The target is the CdiI immunity protein domain-containing protein from Pseudomonas.

Target sequence: MNPPLTELQQFFGGYFNQDWLEDHPTADNVIDSFLTDSDEDTIIIVKTEILELIASYTNEVNLQKNLLEEQYCFYYYPFEWTSGLSWLRHIVSKFDSHLLNARAKAERRT

Starting antibody, heavy and light variable domains: VH: EVQLVESGGGLVQPGGSLRLSCAASGFTFSDYPIHWVRQAPGKGLEWLGEIYAKSGKIDYADSVKGRFTISADTSKNTAYLQMNSLRAEDTAVYYCARLRGLTLPIALEYWGQGTLVTVSS VL: DIQMTQSPSSLSASVGDRVTITCRASQDILNFLAWYQQKPGKAPKLLIYSANKLASGVPSRFSGSGSGTDFTLTISSLQPEDFATYYCQQGLNNLLTFGQGTKVEIK

This is the structural model for those sequences.
């Protein structure tokens, strides 16, 4: 029995699958699509798993291999980013901005 | 329609310099890496390097590091290959090519027709 | 760098023949292998990517197989327009490398 996919695997493998360019022209569009599609709890779980990935990898070659072979990410980030860590921190930054805006919007309603 | 057109090839003496151009059309130039590939007469394909104008990232093959410089002018939708200290073994047809996209596998879907560089005294 | 080795370097074949060309990578490249066709005086044309996926407009007589380090391009019934040189290319990373090529000639 294969283990169920983690939330991180579902993010990278689902949104950055081998055909991701058919849906979105850029990686940031893909990330924005995930943020639009997902509830806050899911975004927080994925963010936590990204932070754990960042903490676990100090070697760029090993991180790149993990993103492809364990997370099933088909986006080739080395064209745009100096390192996988720099791209992962960018994702976290986008998640944080989204969560902050959602909280501010909810507070105005109350 | 995606099109790539190389220009600037010609005859040059050993030790000389030459700048090749790759004029692109039919796509957003800054969204795709542009690759340079050469082919010596009767020989195989040799990748030389690439530029991704959006990020400014440039990569070179070890065989040409220090002698060749890749650049781009996004206002002209053009990539450049500056070749210095040319040698007879640099004689080749030079192609520019574009990826399918920023996705694995990395594959060159669109190619120009090439421009011939001849290095001879 | 990932070295790509093709065999044979050339072959002679007749129209209608089944042609098989092999490509070996110096390390595991998963299924990230592309094949190109090049006719004299022309730029290369992408035939296959991801080891077995046909590029747009490529006839179904072309097929690819393999994963890891060993890959095969097959032409099931050679046509007159298929006499060309074929190259494999690893697509795992941006330091692209090509095989040395296989020339398919008229017997």

Every structure and every outcome described here is computed, not measured, so real binding may differ from what the models predict.

The first candidate carries heavy Y52K, an edit in CDR-H2, with residues counted sequentially along each chain. It is expected to hurt badly, and the starting antibody remains the working design. Heavy Y52 lies against F79 and E80 of the target, one an aromatic ring and the other an acid. With lysine in its place, the model no longer finds a placement for the antibody that it trusts. Lysine could in principle pair with the acidic E80, but a plausible reading is that a charged chain is a poor substitute for a largely nonpolar one beside F79.

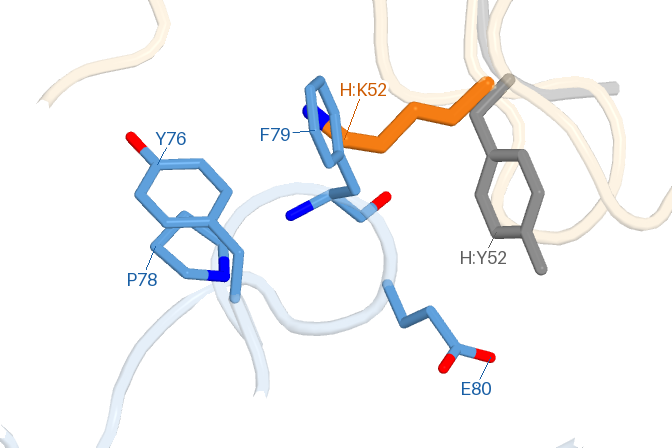
Heavy Y52K laid onto the earlier design's pose, with the old side chain in gray, the new one in orange and target residues Y76, P78, F79 and E80 in blue. Each close-up shows one of several predicted models, with close polar atoms joined by dashes; the text counts only contacts that most of the models share.

The next candidate moves to the light chain, where N93H changes a residue in CDR-L3. It comes out far behind in the prediction, and the working design is unchanged. Light N93 has only a marginal contact with target Y76, yet with histidine there the predicted placement is lost. So slight a contact does not explain so large a drop. What can be said is that histidine is bulkier than asparagine, and that the neighboring light N94 holds Y76 through a backbone hydrogen bond.

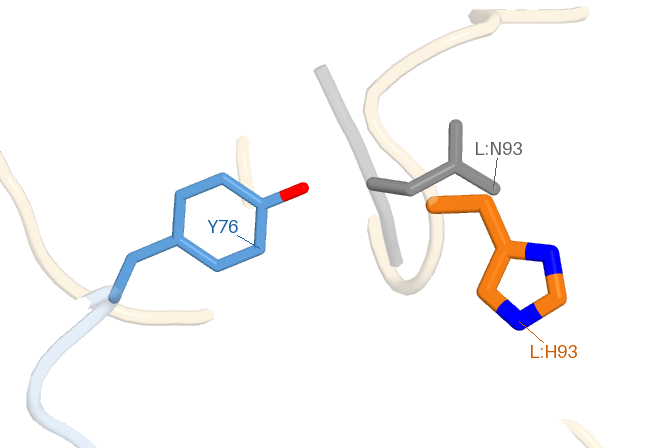
Light N93H, shown with target residue Y76.

Light N93L tests the same position with a greasy side chain. This edit too is expected to hurt badly, so N93 stays. Leucine removes the polar amide of asparagine and offers a branched hydrocarbon instead, and again no trustworthy placement emerges. Histidine and leucine differ in polarity but fail alike, and the marginal contact with target Y76 leaves the reason open.

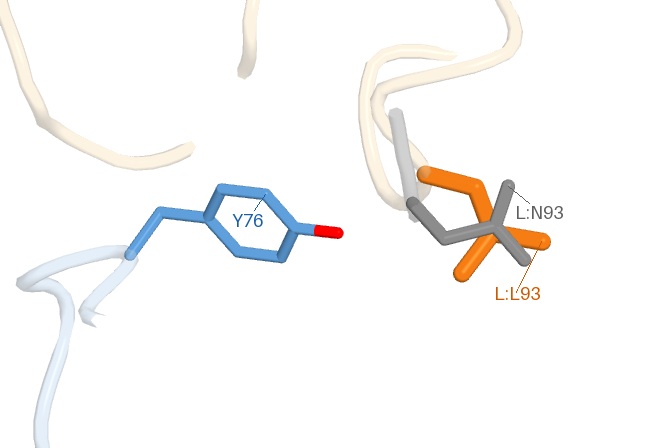
Light N93L, shown with target residue Y76.

Two heavy-chain edits come together in the next candidate, S55R in CDR-H2 and L102T in CDR-H3. The pair falls far behind in the prediction, and neither edit is carried forward. In the working design, the side chain of heavy S55 hydrogen-bonds to the backbone of target F79 and also touches E80. Heavy L102 sits among Y75, F79 and E80, while its backbone pairs with that of Y76. Both sets of contacts disappear along with a reliable placement. Arginine is much larger than serine, and threonine is smaller and more polar than leucine, so either change could be at fault; the pair cannot say which.

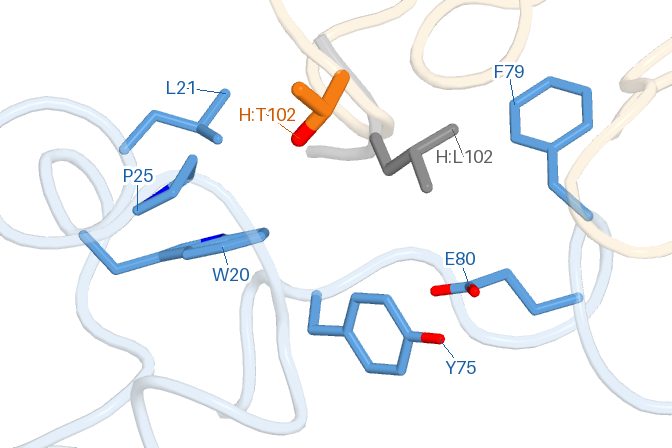
Heavy L102T laid onto the earlier design's pose, with target residues W20, L21, P25, Y75, F79 and E80.

Light L30F, in CDR-L1, exchanges one hydrophobic side chain for a larger, aromatic one. The prediction puts it level with the working design, which therefore keeps L30. Leucine rests against target L68; phenylalanine keeps that contact and extends to E69. The likely reason for the even result is that the hydrophobic contact with L68 is preserved, while reaching an acidic residue gives an aromatic ring little to gain.

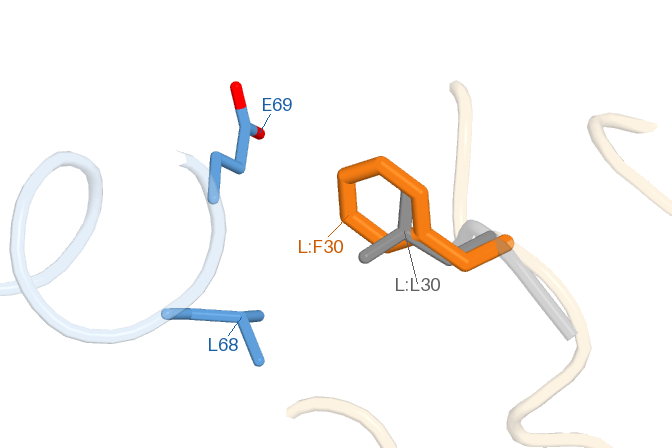
Light L30F, shown with target residues L68 and E69.

The following candidate joins heavy P33L in CDR-H1 to heavy L104I in CDR-H3. Together they are expected to hurt badly, and the working design keeps both original residues. Heavy P33 touches target F79. Heavy L104 lies against L68 and Y76, and its backbone bonds to the backbone of F74. All four side chains involved are hydrophobic, so polarity cannot be the cause. A difference in shape is the more likely one, though the result does not reveal which position is responsible for the lost placement.

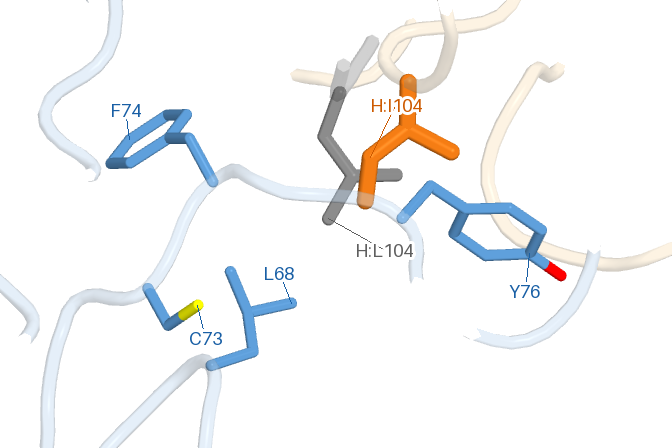
Heavy L104I laid onto the earlier design's pose, with target residues L68, C73, F74 and Y76.

Heavy P33I returns to CDR-H1 as a single edit. It comes out about even with the working design, and proline is retained. Isoleucine still lies against target F79, as proline does, although heavy S55 no longer touches E80. The even outcome probably reflects one hydrophobic contact with the F79 ring replacing another. It also shows that position 33 accepts at least one branched side chain in the model, but it does not clear leucine, which has been seen only with a partner.

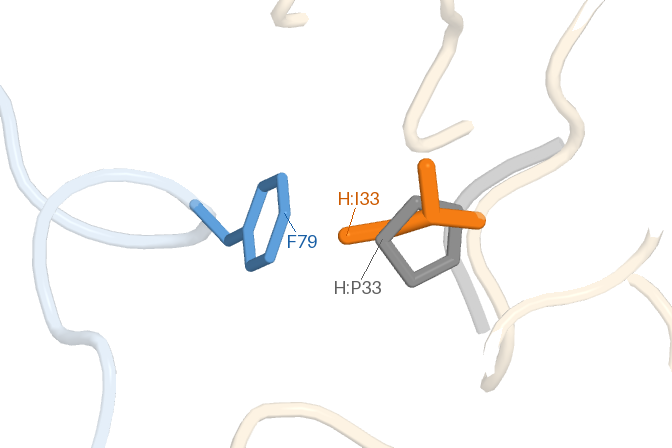
Heavy P33I, shown with target residue F79.

With heavy Y52E, the edit is again in CDR-H2, this time to an acid. The candidate lands far behind in the prediction, and Y52 stays in the working design. The contacts tyrosine makes with target F79 and E80 are lost, and no dependable placement replaces them. Glutamate would bring a negative charge close to the like-charged E80, a probable source of repulsion. Since lysine, of opposite charge, also fails here, the position seems unsuited to a charge of either sign.

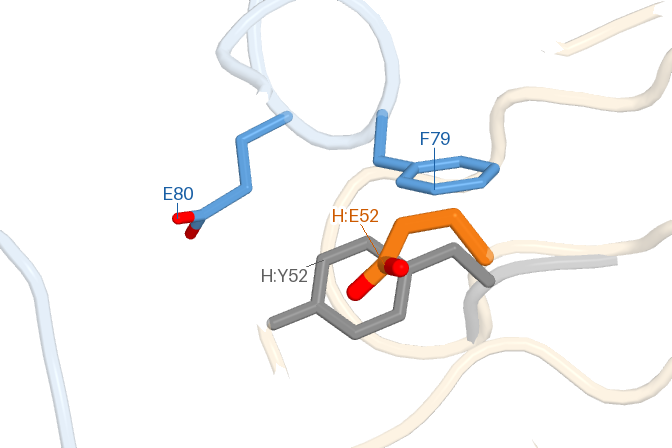
Heavy Y52E laid onto the earlier design's pose, with target residues F79 and E80.

Heavy Y52M replaces the same tyrosine with a flexible, uncharged side chain. This edit is expected to help, by a plain margin, and M52 becomes part of the working design. Methionine touches target E80 but gives up tyrosine's contact with F79. Nearby, heavy K54 gains a salt bridge with E80. A reasonable inference is that the slimmer methionine leaves room for this pairing of opposite charges, which would repay the lost aromatic contact.

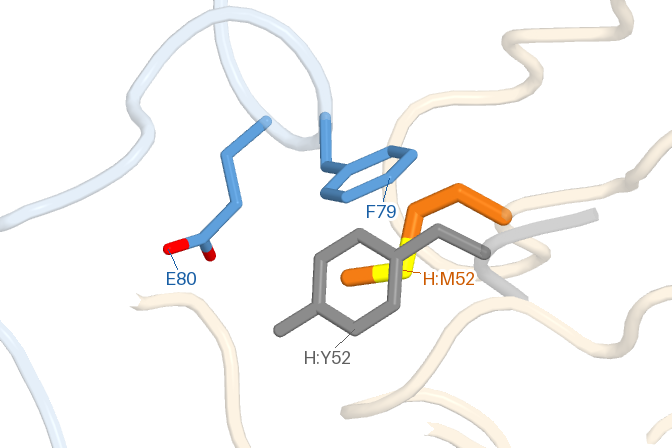
Heavy Y52M, shown with target residues F79 and E80.

Heavy K57R, also in CDR-H2, keeps the positive charge and changes the group that carries it. It neither gains nor loses in the prediction, so K57 is kept. The lysine side chain hydrogen-bonds to the backbone of target P78. Arginine makes the same bond and also lies against P78 and F79, while heavy H35 loses its own contact with F79. The likely explanation is simple: the two residues are alike in charge and length, and what one gains its neighbor gives back.

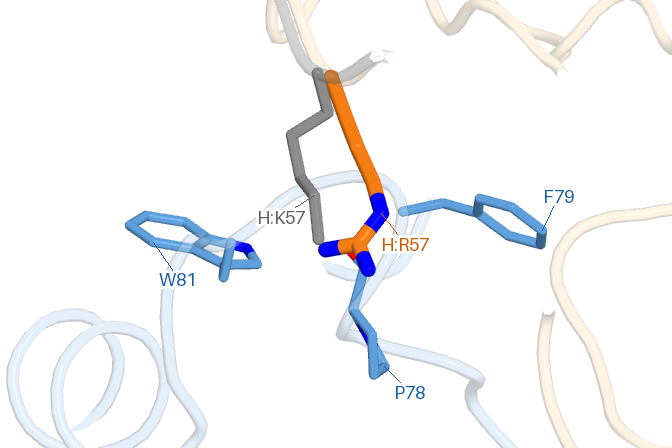
Heavy K57R, shown with target residues P78, F79 and W81.

A further candidate combines heavy E50L in CDR-H2 with heavy L102F in CDR-H3. The two edits together come out far behind, and the working design keeps E50 and L102. Heavy E50 lies against target F79, while heavy L102 fills the space among Y75, F79 and E80 and bonds through its backbone to Y76. Neither set of contacts survives in a placement the model trusts. Phenylalanine is hydrophobic like leucine but bulkier, and leucine lacks the charge of glutamate; the loss could come from either edit or from both.

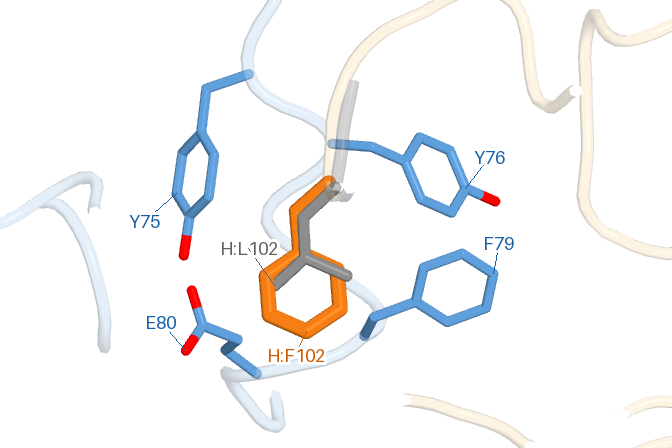
Heavy L102F, shown with target residues Y75, Y76, F79 and E80.

Heavy L104Y enlarges a side chain in CDR-H3 and gives it a hydroxyl group. It is expected to help by a large margin, and Y104 joins M52 in the working design. Leucine here touches target L68 and Y76. Tyrosine keeps both contacts, adds F74 and Y75, and forms a hydrogen bond with Q64, all while the backbone bond to F74 stays in place. The gain plausibly comes from tyrosine's double character, since its ring suits a patch rich in aromatic residues and its hydroxyl can satisfy a polar neighbor.

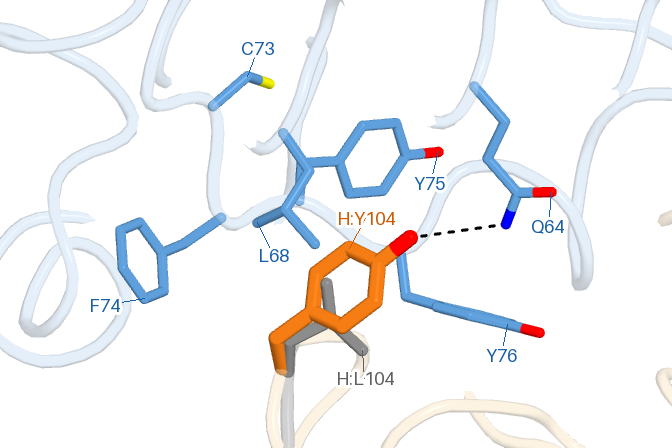
Heavy L104Y, shown with target residues Q64, L68, C73, F74, Y75 and Y76.

Heavy M52I revisits CDR-H2 with a side chain that is also uncharged, but shorter and branched. The prediction places it far behind, and M52 stays. Isoleucine touches target F79 instead of E80. Around it, heavy H35 and E50 lose their contacts with F79, and the side chain of heavy S55 loses its hydrogen bond to the F79 backbone. Being hydrophobic is evidently not enough at this position; the stiffer, branched shape may disturb neighbors that flexible methionine leaves alone.

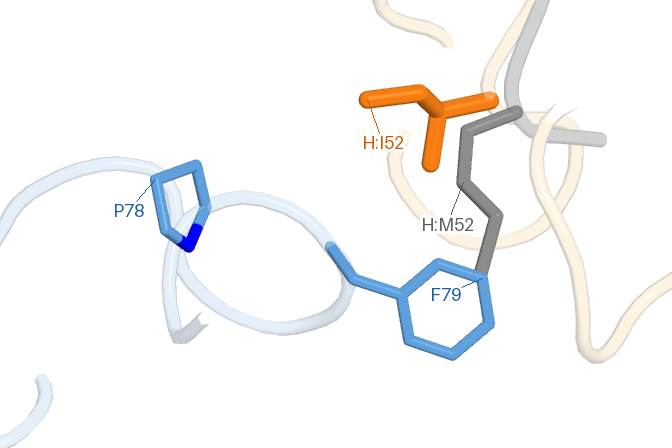
Heavy M52I, with the old binder laid onto the new pose and target residues P78 and F79 drawn.

Heavy L102K puts a positive charge at the CDR-H3 position that lies among target Y75, F79 and E80. On its own, this edit is expected to hurt badly, and L102 is retained. Leucine's contacts vanish, as does any firm placement of the antibody. Although E80 could attract a lysine, the probable cost is that of setting a charged group against the Y75 and F79 rings, where a hydrophobic side chain had been.

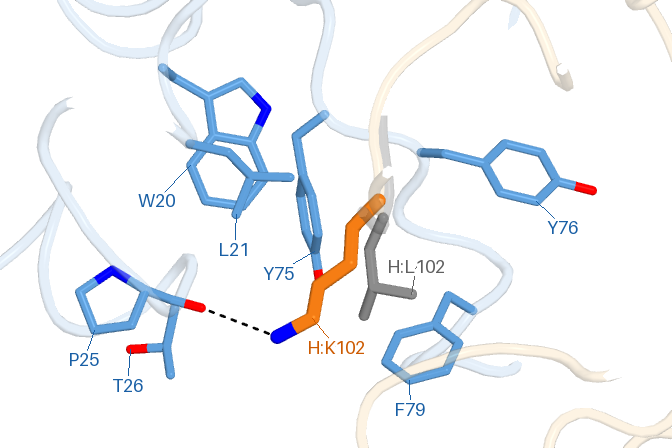
Heavy L102K, shown with target residues W20, L21, P25, T26, Y75, Y76 and F79.

Heavy S55D gives CDR-H2 a negative charge close to target E80. The candidate nevertheless ranks level with the working design, which keeps S55. Aspartate has only faint contact with F79 and E80, and the hydrogen bond from the serine side chain to the F79 backbone is gone. Heavy H35 also loses F79, heavy M52 loses E80 and heavy K57 loses its contact with P78. So many losses would suggest a worse result, and the contacts do not explain why the prediction holds steady.

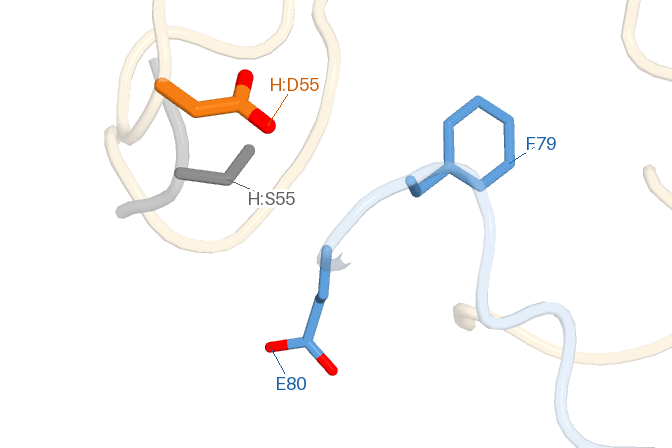
Heavy S55D, shown with target residues F79 and E80.

The next candidate pairs heavy L99I in CDR-H3 with light K53R in CDR-L2. Together they come out plainly ahead, and both enter the working design. Heavy I99 touches target F79 just as L99 does. Light K53 already forms a salt bridge with D19; R53 keeps it and also lies against Q18. The wider contact of arginine offers a possible reason for the gain, but the edits were not separated, so isoleucine may contribute as well.

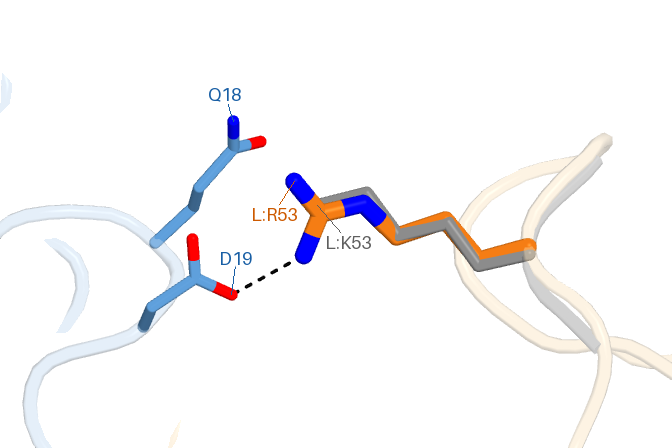
Light K53R, shown with target residues Q18 and D19.

Heavy S55H in CDR-H2 is combined with heavy T103R in CDR-H3. This pair is expected to hurt badly, and the working design keeps S55 and T103. Heavy S55 bonds through its side chain to the backbone of target F79. Heavy T103 hydrogen-bonds to W20, touches W20 and L21, and bonds through its side chain to the backbone of F74. None of this is retained with confidence. Both replacements are much larger than the residues they displace, which may be the trouble, though the share of each is unknown.

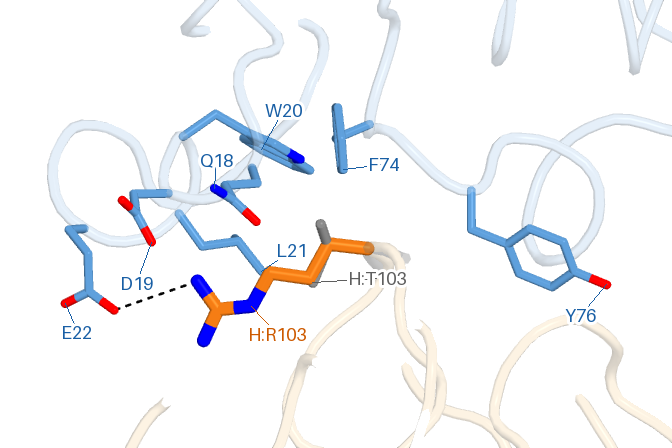
Heavy T103R, shown with target residues Q18, D19, W20, L21, E22, F74 and Y76.

The best design overall is therefore the one carrying heavy Y52M/L99I/L104Y and light K53R, and it is predicted to be far better than the starting antibody.

Final design, heavy and light variable domains: VH: EVQLVESGGGLVQPGGSLRLSCAASGFTFSDYPIHWVRQAPGKGLEWLGEIMAKSGKIDYADSVKGRFTISADTSKNTAYLQMNSLRAEDTAVYYCARIRGLTYPIALEYWGQGTLVTVSS VL: DIQMTQSPSSLSASVGDRVTITCRASQDILNFLAWYQQKPGKAPKLLIYSANRLASGVPSRFSGSGSGTDFTLTISSLQPEDFATYYCQQGLNNLLTFGQGTKVEIK

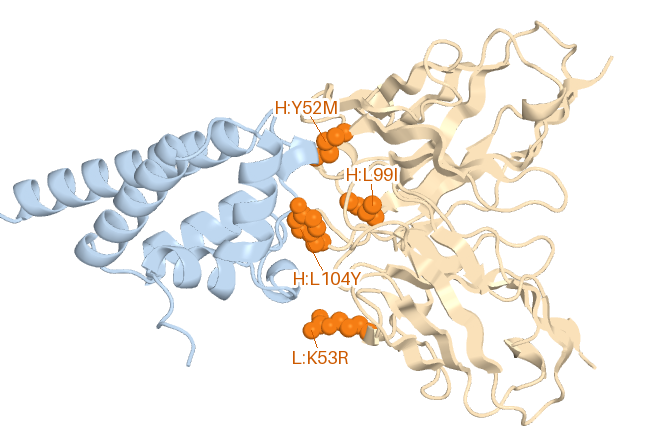
The whole final complex, with the target in pale blue, the binder in pale orange and the side chains that differ from the start as orange spheres.

For this target, the predictions favor a binder whose heavy chain surrounds F79 and follows the stretch from F74 to E80. The clearest lesson is at heavy 104, where tyrosine, an aromatic side chain that can also hydrogen-bond, is strongly preferred to leucine beside Q64, L68 and Y76. Heavy 52 favors flexible, uncharged methionine; lysine, glutamate and isoleucine all fare badly there. Having K54 nearby to pair with E80 appears useful.

Heavy 102 is best left as leucine. Lysine fails there alone, while threonine and phenylalanine fail only in company, so their own effects remain uncertain. Heavy 33 needs a modest hydrophobic side chain against F79, and proline and isoleucine serve equally well. Heavy 57 wants a positive charge that can reach the P78 backbone, from either lysine or arginine. Heavy 55 tolerates serine or aspartate, whereas arginine and histidine appear only in failed pairs. Heavy T103, small and polar, is worth keeping for its bonds to W20 and F74, although arginine there was never tested alone.

On the light chain, a hydrophobic residue at 30 suits L68, and a positive charge at 53 suits D19, with arginine favored only as part of a pair. N93 is best left alone, even though its contacts do not show why. Above all, the predictions advise against placing charge where the heavy chain meets F79 through a hydrophobic side chain, at positions 52 and 102.